The starting design is a 119-residue nanobody against a tRNA-specific adenosine deaminase from Eubacteriales. All structures and outcomes here are computed by a predictive model, and real binding may differ.

Target sequence: MMNKEFFMREALKEALKSYSINEVPIGCVIVKDGEIIARAHNNREQNKDPLGHAELIAIKNAAKHLGGWRLVGCDMYVTLEPCIMCSGAIMDSRIENLYIGAIDDKRGCVASYLPILKDRMIPHNVNYEYIQTISPYIIKRFFRHLRRLKKESKNKI

Starting nanobody: QVQLQESGGGLVQAGGSLRLSCAASGSIDMIVRMGWYRQAPGKLRELVAAITRGGYTNYADSVKGRFTISRDNAKNTVYLQMNSLKAEDTAVYYCNAYILQGTKVNEYWGQGTQVTVSS

Structure prediction before any mutation:
């Protein structure tokens, strides 16, 4: 039977797709009744789309799959803590449980930089948990890779 | 079970400086965010400054340029350097931390330390 670890691994597979297209490696799956009903990965640079976040793409795909905007009974697995935009979308979509593979010190809005899901003045019913994963290492490797590419282009003959 | 131990409060003349410290101890996988709030009598508790594990900071407008928050990750300690203190800074200062324990991020508060700025 599939468990939280399995679904987070599926989100990590989506993150690696972003890595392969030189996007920040963030992946997301949405699960209902033990089945993955949507998957997505970051494609903001490729699509020149500021809304090209894995979470938003996955929410839209899950809504299309269900034939409605309310993602009741759905769980989201995402490899990096959602930003302010995606945290808002998660709250509005009626997602039941949010599972997060890594903390985002800079832009995380669940419990980190602007902890809006911890703020009692903002009503929502989203439960969230952190699942320790290799996502921080994948992200660190990605930025090291980008620095290397930038250095190589600067050192042209 | 996490304890936040504050120190460094006290009485100081206007224009003076104080340095607050807050050390976290107990069952800690990761300190996600630490910060300082303050509450003057009859007023709501307000954020003064916060810092994430990676060093990203937030400051209340009323303290920008005068207060500096920093942390020592090896000691699980946050510091608030308060310079150019004003009478309006008089309050109880509370340490706050968001701490990962297992799969949950839990919020903790210190007991508070009094800062009094005399004119």

Residues are numbered sequentially along each chain, not by an antibody scheme. The binder's CDR1 meets target loop residues, with Val32 against Ile103 and Ser112, and Arg33 against Ser112 and Pro115. In CDR2, Thr52, Gly54, Tyr56 and Asn58 cover target Asp105, Lys106 and Tyr113, also in loops. CDR3 contacts target Ala111, Pro115 and the helix residue Lys118, and runs alongside the strand bearing Glu129 and Tyr130.

Each candidate is made from, and compared with, the best design so far, called the parent. All edits are in the binder.

## Candidate 1: R33Q

Arg33 in CDR1 hydrogen-bonds to the backbone of target Ser112 and rests against Pro115. Replacing it with glutamine brings a large predicted loss, and the parent stays. The candidate cannot be placed reliably on the target. Glutamine can donate hydrogen bonds, but it is shorter and uncharged, so it probably cannot reproduce arginine's hold on this loop.

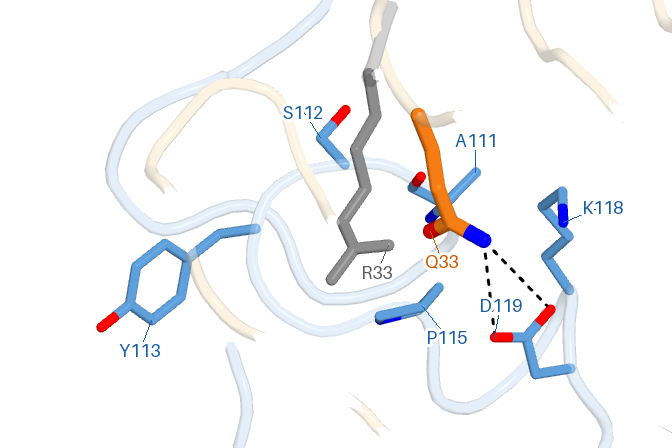
R33Q near target Ser112, Pro115 and Lys118, with the old side chain gray, the new one orange and target residues blue. These views use one predicted model apiece and draw its polar contacts as dashes; some don't hold up in repeat predictions, and the text doesn't count them.

## Candidate 2: Y98M

Tyr98 in CDR3 lies against target Ala111, Pro115 and Lys118. Methionine gives a predicted gain, and this candidate becomes the parent. Met98 keeps Ala111 and Lys118 but gives up Pro115. A flexible nonpolar chain may fit between the small alanine and the lysine's hydrocarbon stem more comfortably than a rigid ring does.

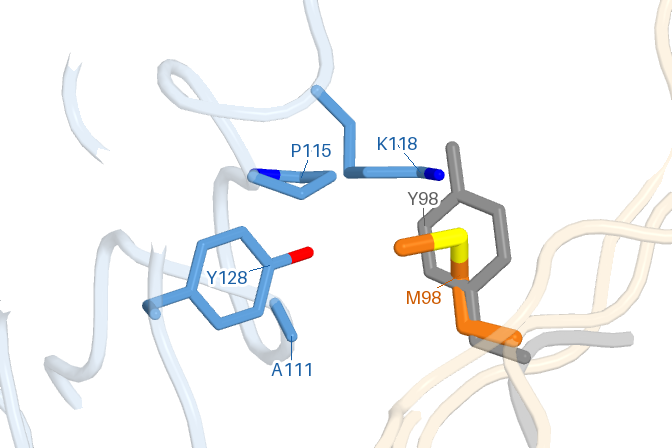
Y98M with target Ala111, Pro115, Lys118 and Tyr128.

## Candidate 3: G54Y

Gly54 in CDR2 only grazes target Asp105 in the parent. With tyrosine here, the predicted loss is large and the edit is dropped. No dependable bound arrangement emerges. The ring may crowd the target loop, or CDR2 may need a backbone shape that glycine adopts more easily.

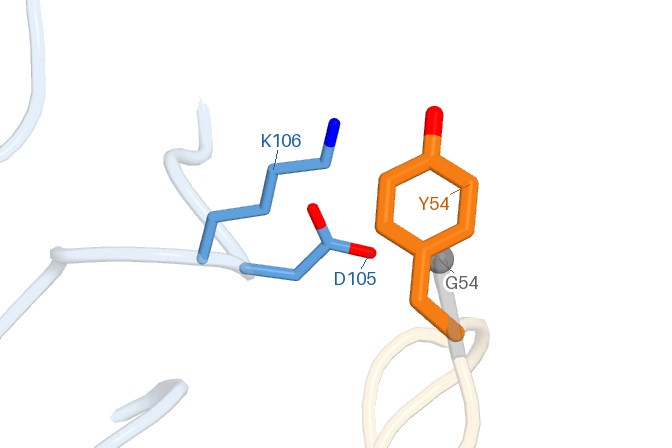
G54Y beside target Asp105 and Lys106.

## Candidate 4: Y56I

The ring of CDR2 Tyr56 spans target Asp105, Lys106 and Tyr113. Isoleucine produces a predicted loss, so tyrosine is kept. Ile56 still touches Lys106 and Tyr113 but no longer Asp105. A compact branched side chain probably covers this partly polar surface less well than a broad ring.

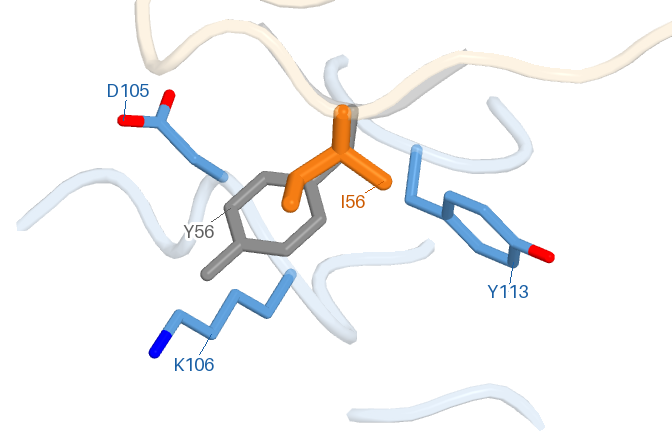
Y56I with target Asp105, Lys106 and Tyr113.

## Candidate 5: V105S

Binder Val105 in CDR3 nestles against target Ala111 and Tyr130. The change to serine leads to a large predicted loss and is not retained. The candidate's position on the target becomes uncertain. Serine likely removes useful nonpolar bulk and leaves a hydroxyl facing a methyl group and an aromatic ring.

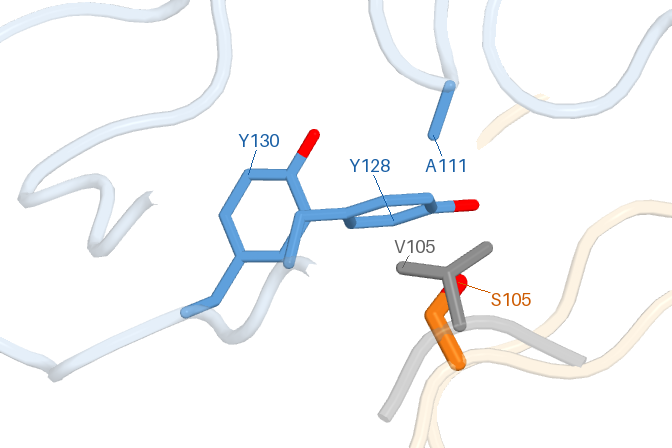
V105S laid onto the parent's pose, with target Ala111, Tyr128 and Tyr130.

## Candidate 6: R53S

Arg53 in CDR2 makes only marginal contact with target Asp105. Serine here is a predicted loss, leaving the parent unchanged. Ser53 does form a hydrogen bond to Asp105, so the contacts alone do not explain the result. Arginine may offer a longer-range attraction to the aspartate that the new bond cannot replace.

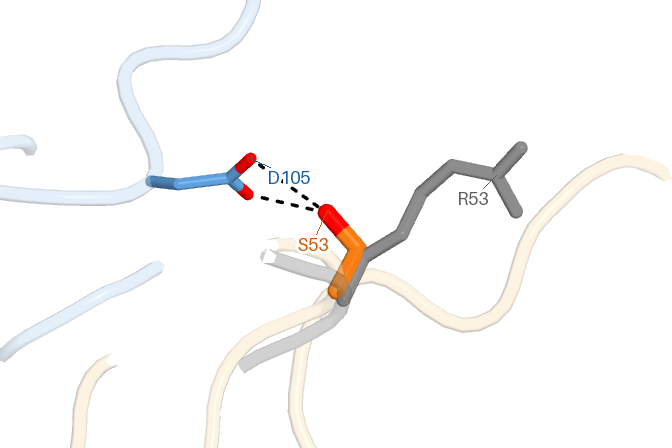
R53S next to target Asp105.

## Candidate 7: I31V + V105I

Binder Ile31 in CDR1 has no consistent target contact, while Val105 touches target Ala111 and Tyr130. Together, the edits yield a predicted gain, and both enter the new parent. Val31 likewise makes no lasting contact, and Ile105 keeps Ala111 but not Tyr130. Elsewhere, binder Arg33 and Asn58 gain packing against target Ser112 and Tyr113, respectively, while binder Val32 loses target Ile103. The interface may settle differently, but neither edit can be credited alone.

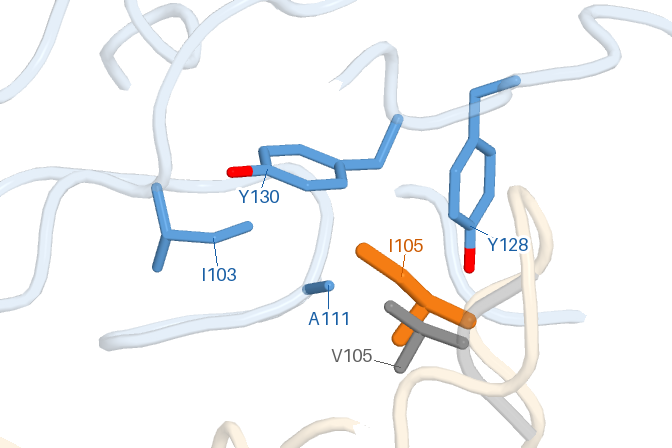
V105I with target Ile103, Ala111, Tyr128 and Tyr130.

## Candidate 8: R33L

Binder Arg33 now packs against target Ser112 and Pro115 and bonds to the Ser112 backbone, with its positive charge close to that of target Lys118. A large predicted loss follows the switch to leucine, and arginine stays. As with glutamine, no convincing complex is modelled. Both replacements remove the like-charge pairing, which suggests that arginine's reach and hydrogen bonding outweigh any repulsion.

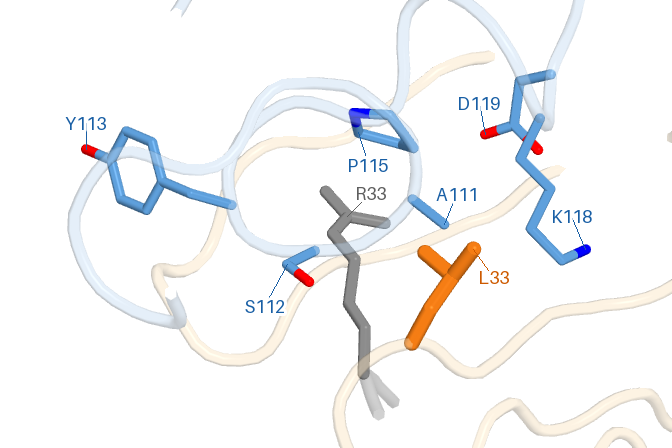
R33L near target Ser112, Pro115 and Lys118.

## Candidate 9: T103K

Binder Thr103 in CDR3 hydrogen-bonds to and packs against target Glu129, and its backbone bonds to that of Tyr130. Lysine results in a predicted loss and is set aside. Lys103 preserves the backbone bond but leaves Glu129, forming a salt bridge with target Glu5 instead. An ion pair on a long, mobile side chain seems a poor trade for threonine's close fit against the strand.

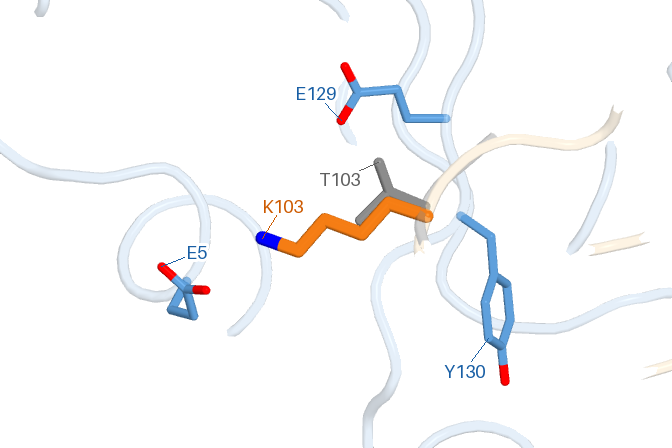
T103K with target Glu5, Glu129 and Tyr130.

## Candidate 10: T52S

Thr52 in CDR2 hydrogen-bonds to the backbone of target Asp105 and lies against Asp105 and Tyr113. Serine leaves the prediction essentially unchanged, so the parent stands. Ser52 keeps the bond and the packing on Asp105 but loses Tyr113. Threonine's extra methyl group apparently adds little in this setting.

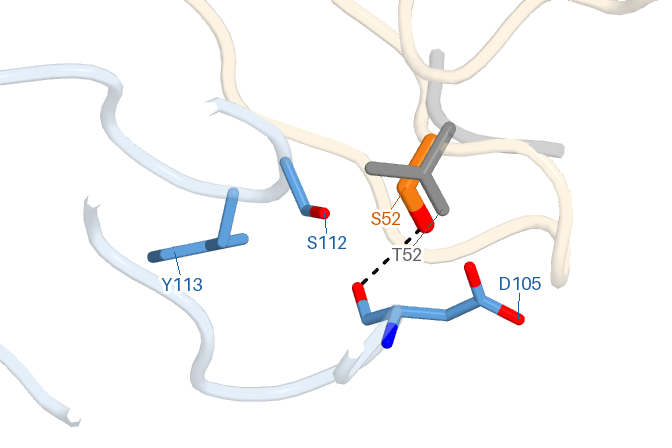
T52S with target Asp105, Ser112 and Tyr113.

## Candidate 11: T103Y

Tyrosine replaces binder Thr103, which contacts target Glu129 and pairs with the Tyr130 backbone. The outcome is a large predicted loss, and threonine remains. Tyr103 retains only the backbone bond. Both lysine and tyrosine give up Glu129, suggesting that this position needs a short polar side chain; tyrosine's hydroxyl probably sits too far out to substitute.

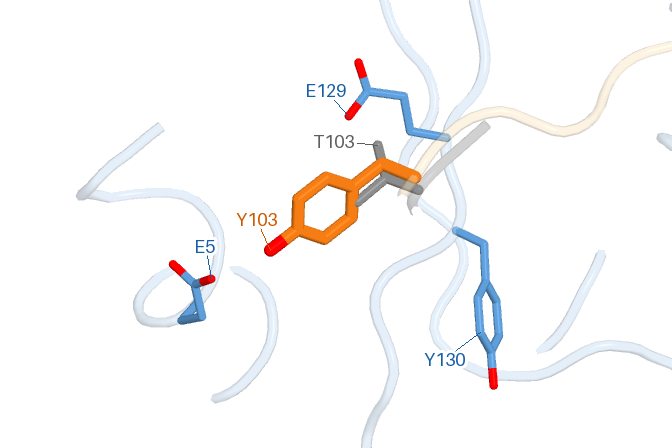
T103Y with target Glu5, Glu129 and Tyr130.

## Candidate 12: L100Y

Binder Leu100 in CDR3 leans on target Tyr130. Tyrosine causes a large predicted loss and is not carried forward. The model finds no trustworthy placement for this candidate. Although aromatic rings can pack well together, the space beside the target strand may not accommodate a longer, rigid side chain with a polar tip.

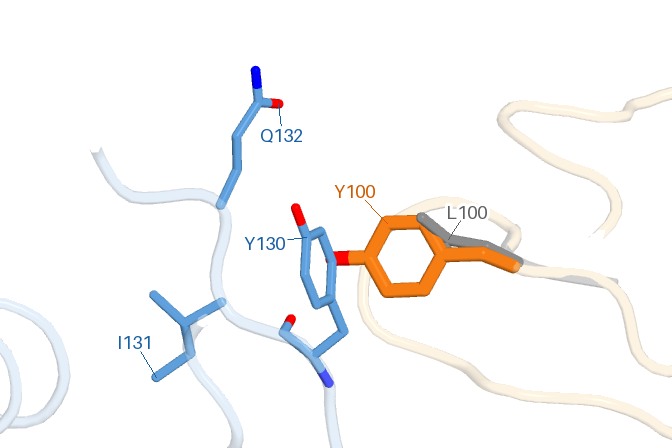
L100Y laid onto the parent's pose, with target Tyr130, Ile131 and Gln132.

## Candidate 13: L100I

Binder Leu100, still against target Tyr130, is changed to its isomer isoleucine. The result is a predicted gain and a new parent. Binder Ile100 touches target Ile103 as well as Tyr130. Binder Val32 regains target Ile103, and binder Ile105 adds target Tyr128 and Tyr130. Meanwhile, binder Thr52 loses its hydrogen bond to the target Asp105 backbone, and binder Lys104 stops packing against target Glu129. Branching nearer the backbone probably lets the nonpolar cluster fit more closely without added bulk.

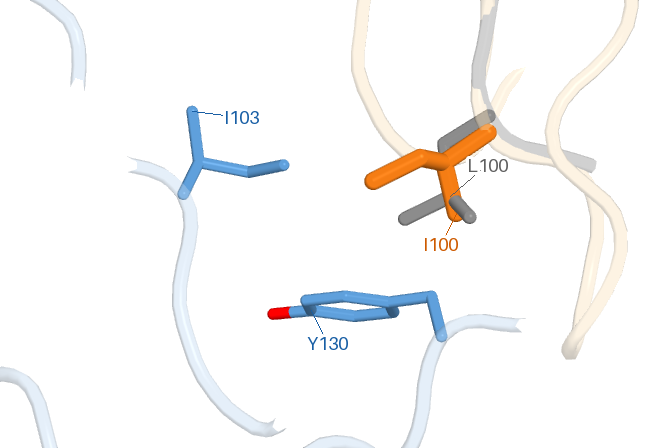
L100I with target Ile103 and Tyr130.

## Candidate 14: M98Y + K104R

In CDR3, Met98 touches target Ala111 and Lys118, and Lys104 forms a salt bridge with target Glu129. The pair gives a predicted loss, and neither edit is kept. Tyr98 contacts Ala111 and Pro115, Arg104 finds no stable partner, and binder Arg33 is no longer close to target Lys118. The result agrees with the earlier preference for methionine, but the missing salt bridge may also contribute.

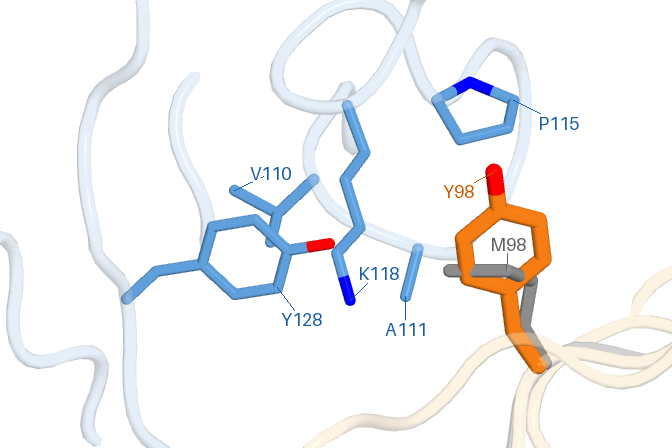
M98Y with target Val110, Ala111, Pro115, Lys118 and Tyr128.

## Candidate 15: T52Q + T57M

In CDR2, Thr52 now rests against target Asp105, Ser112 and Tyr113, while Thr57 just brushes Tyr113. These edits bring a large predicted loss, so the parent is retained. Gln52 bonds to the Asp105 backbone and touches Asp105 and Ser112, but not Tyr113; Met57 has no persistent contact. Serine at 52 also lost Tyr113 with little effect, so that alone is an unlikely explanation. Either longer side chain might disturb CDR2, and their effects cannot be separated.

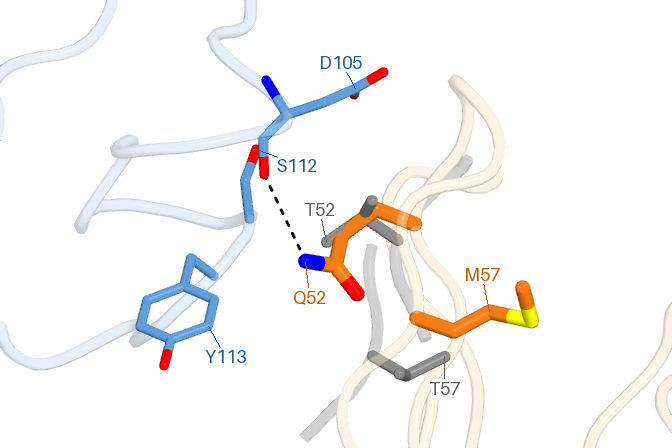
T52Q + T57M with target Asp105, Ser112 and Tyr113.

## Candidate 16: E107D

Glu107 in CDR3 packs against target Lys118 and forms a salt bridge with it. Shortening it to aspartate makes no appreciable predicted difference, and glutamate stays. Asp107 preserves both interactions, probably because the flexible lysine can meet a carboxylate at either length.

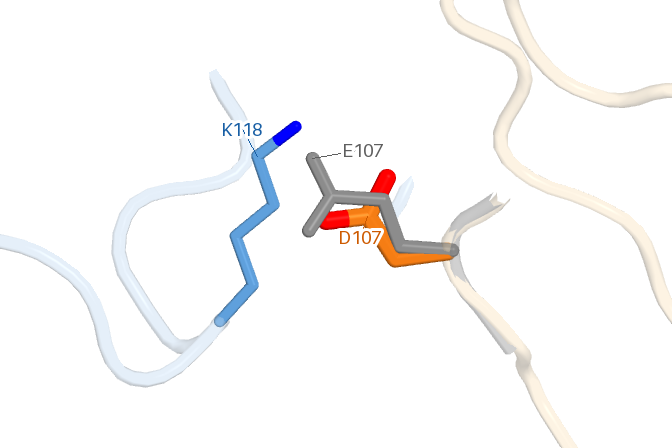
E107D beside target Lys118.

## The final design

The best design is candidate 13, which carries I31V + Y98M + L100I + V105I. It shows a large predicted gain over the start, and its interface is modelled with confidence.

Final sequence: QVQLQESGGGLVQAGGSLRLSCAASGSIDMVVRMGWYRQAPGKLRELVAAITRGGYTNYADSVKGRFTISRDNAKNTVYLQMNSLKAEDTAVYYCNAMIIQGTKINEYWGQGTQVTVSS

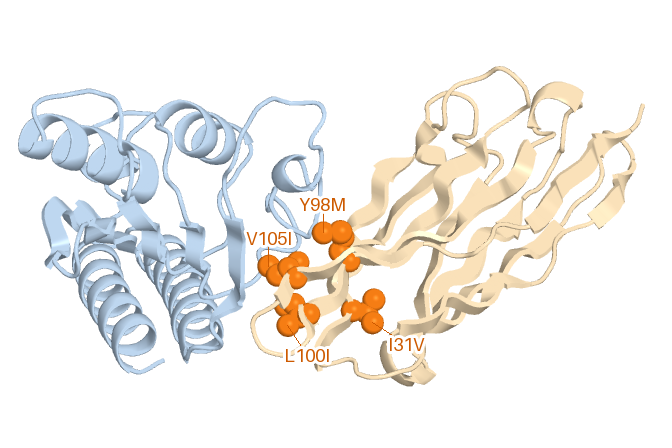
The whole final complex, with the target pale blue, the binder pale orange and side chains that differ from the start as orange spheres.

## What the predictions favor

In CDR3, the predictions favor medium-sized nonpolar side chains. Binder Met98 covers target Ala111 and Lys118, binder Ile100 meets target Ile103 and Tyr130, and binder Ile105 lies against target Ile100, Tyr128 and Tyr130. Tyrosine at binder position 98 or 100 and serine at 105 are disfavored.

Polar contacts border this cluster. Binder Thr103 pairs with the target Tyr130 backbone and bonds to Glu129, and the longer lysine and tyrosine both fare worse. Binder Lys104 also bridges to Glu129, although its contribution is not isolated. At binder position 107, either acidic residue suits target Lys118.

Along the target loops, the predictions favor binder Arg33 against Ser112 and Pro115, with binder Val32 packing beside it. Around target Asp105, Lys106 and Tyr113, they favor a CDR2 with threonine or serine at 52, arginine at 53, glycine at 54 and a broad ring at 56, while binder Asn58 bonds to the Tyr113 backbone. They argue against glutamine or leucine at 33, bulk at 54, and lengthening 52 and 57 together. A new hydrogen bond or salt bridge does not by itself bring a predicted gain when it replaces a residue that already suits its site.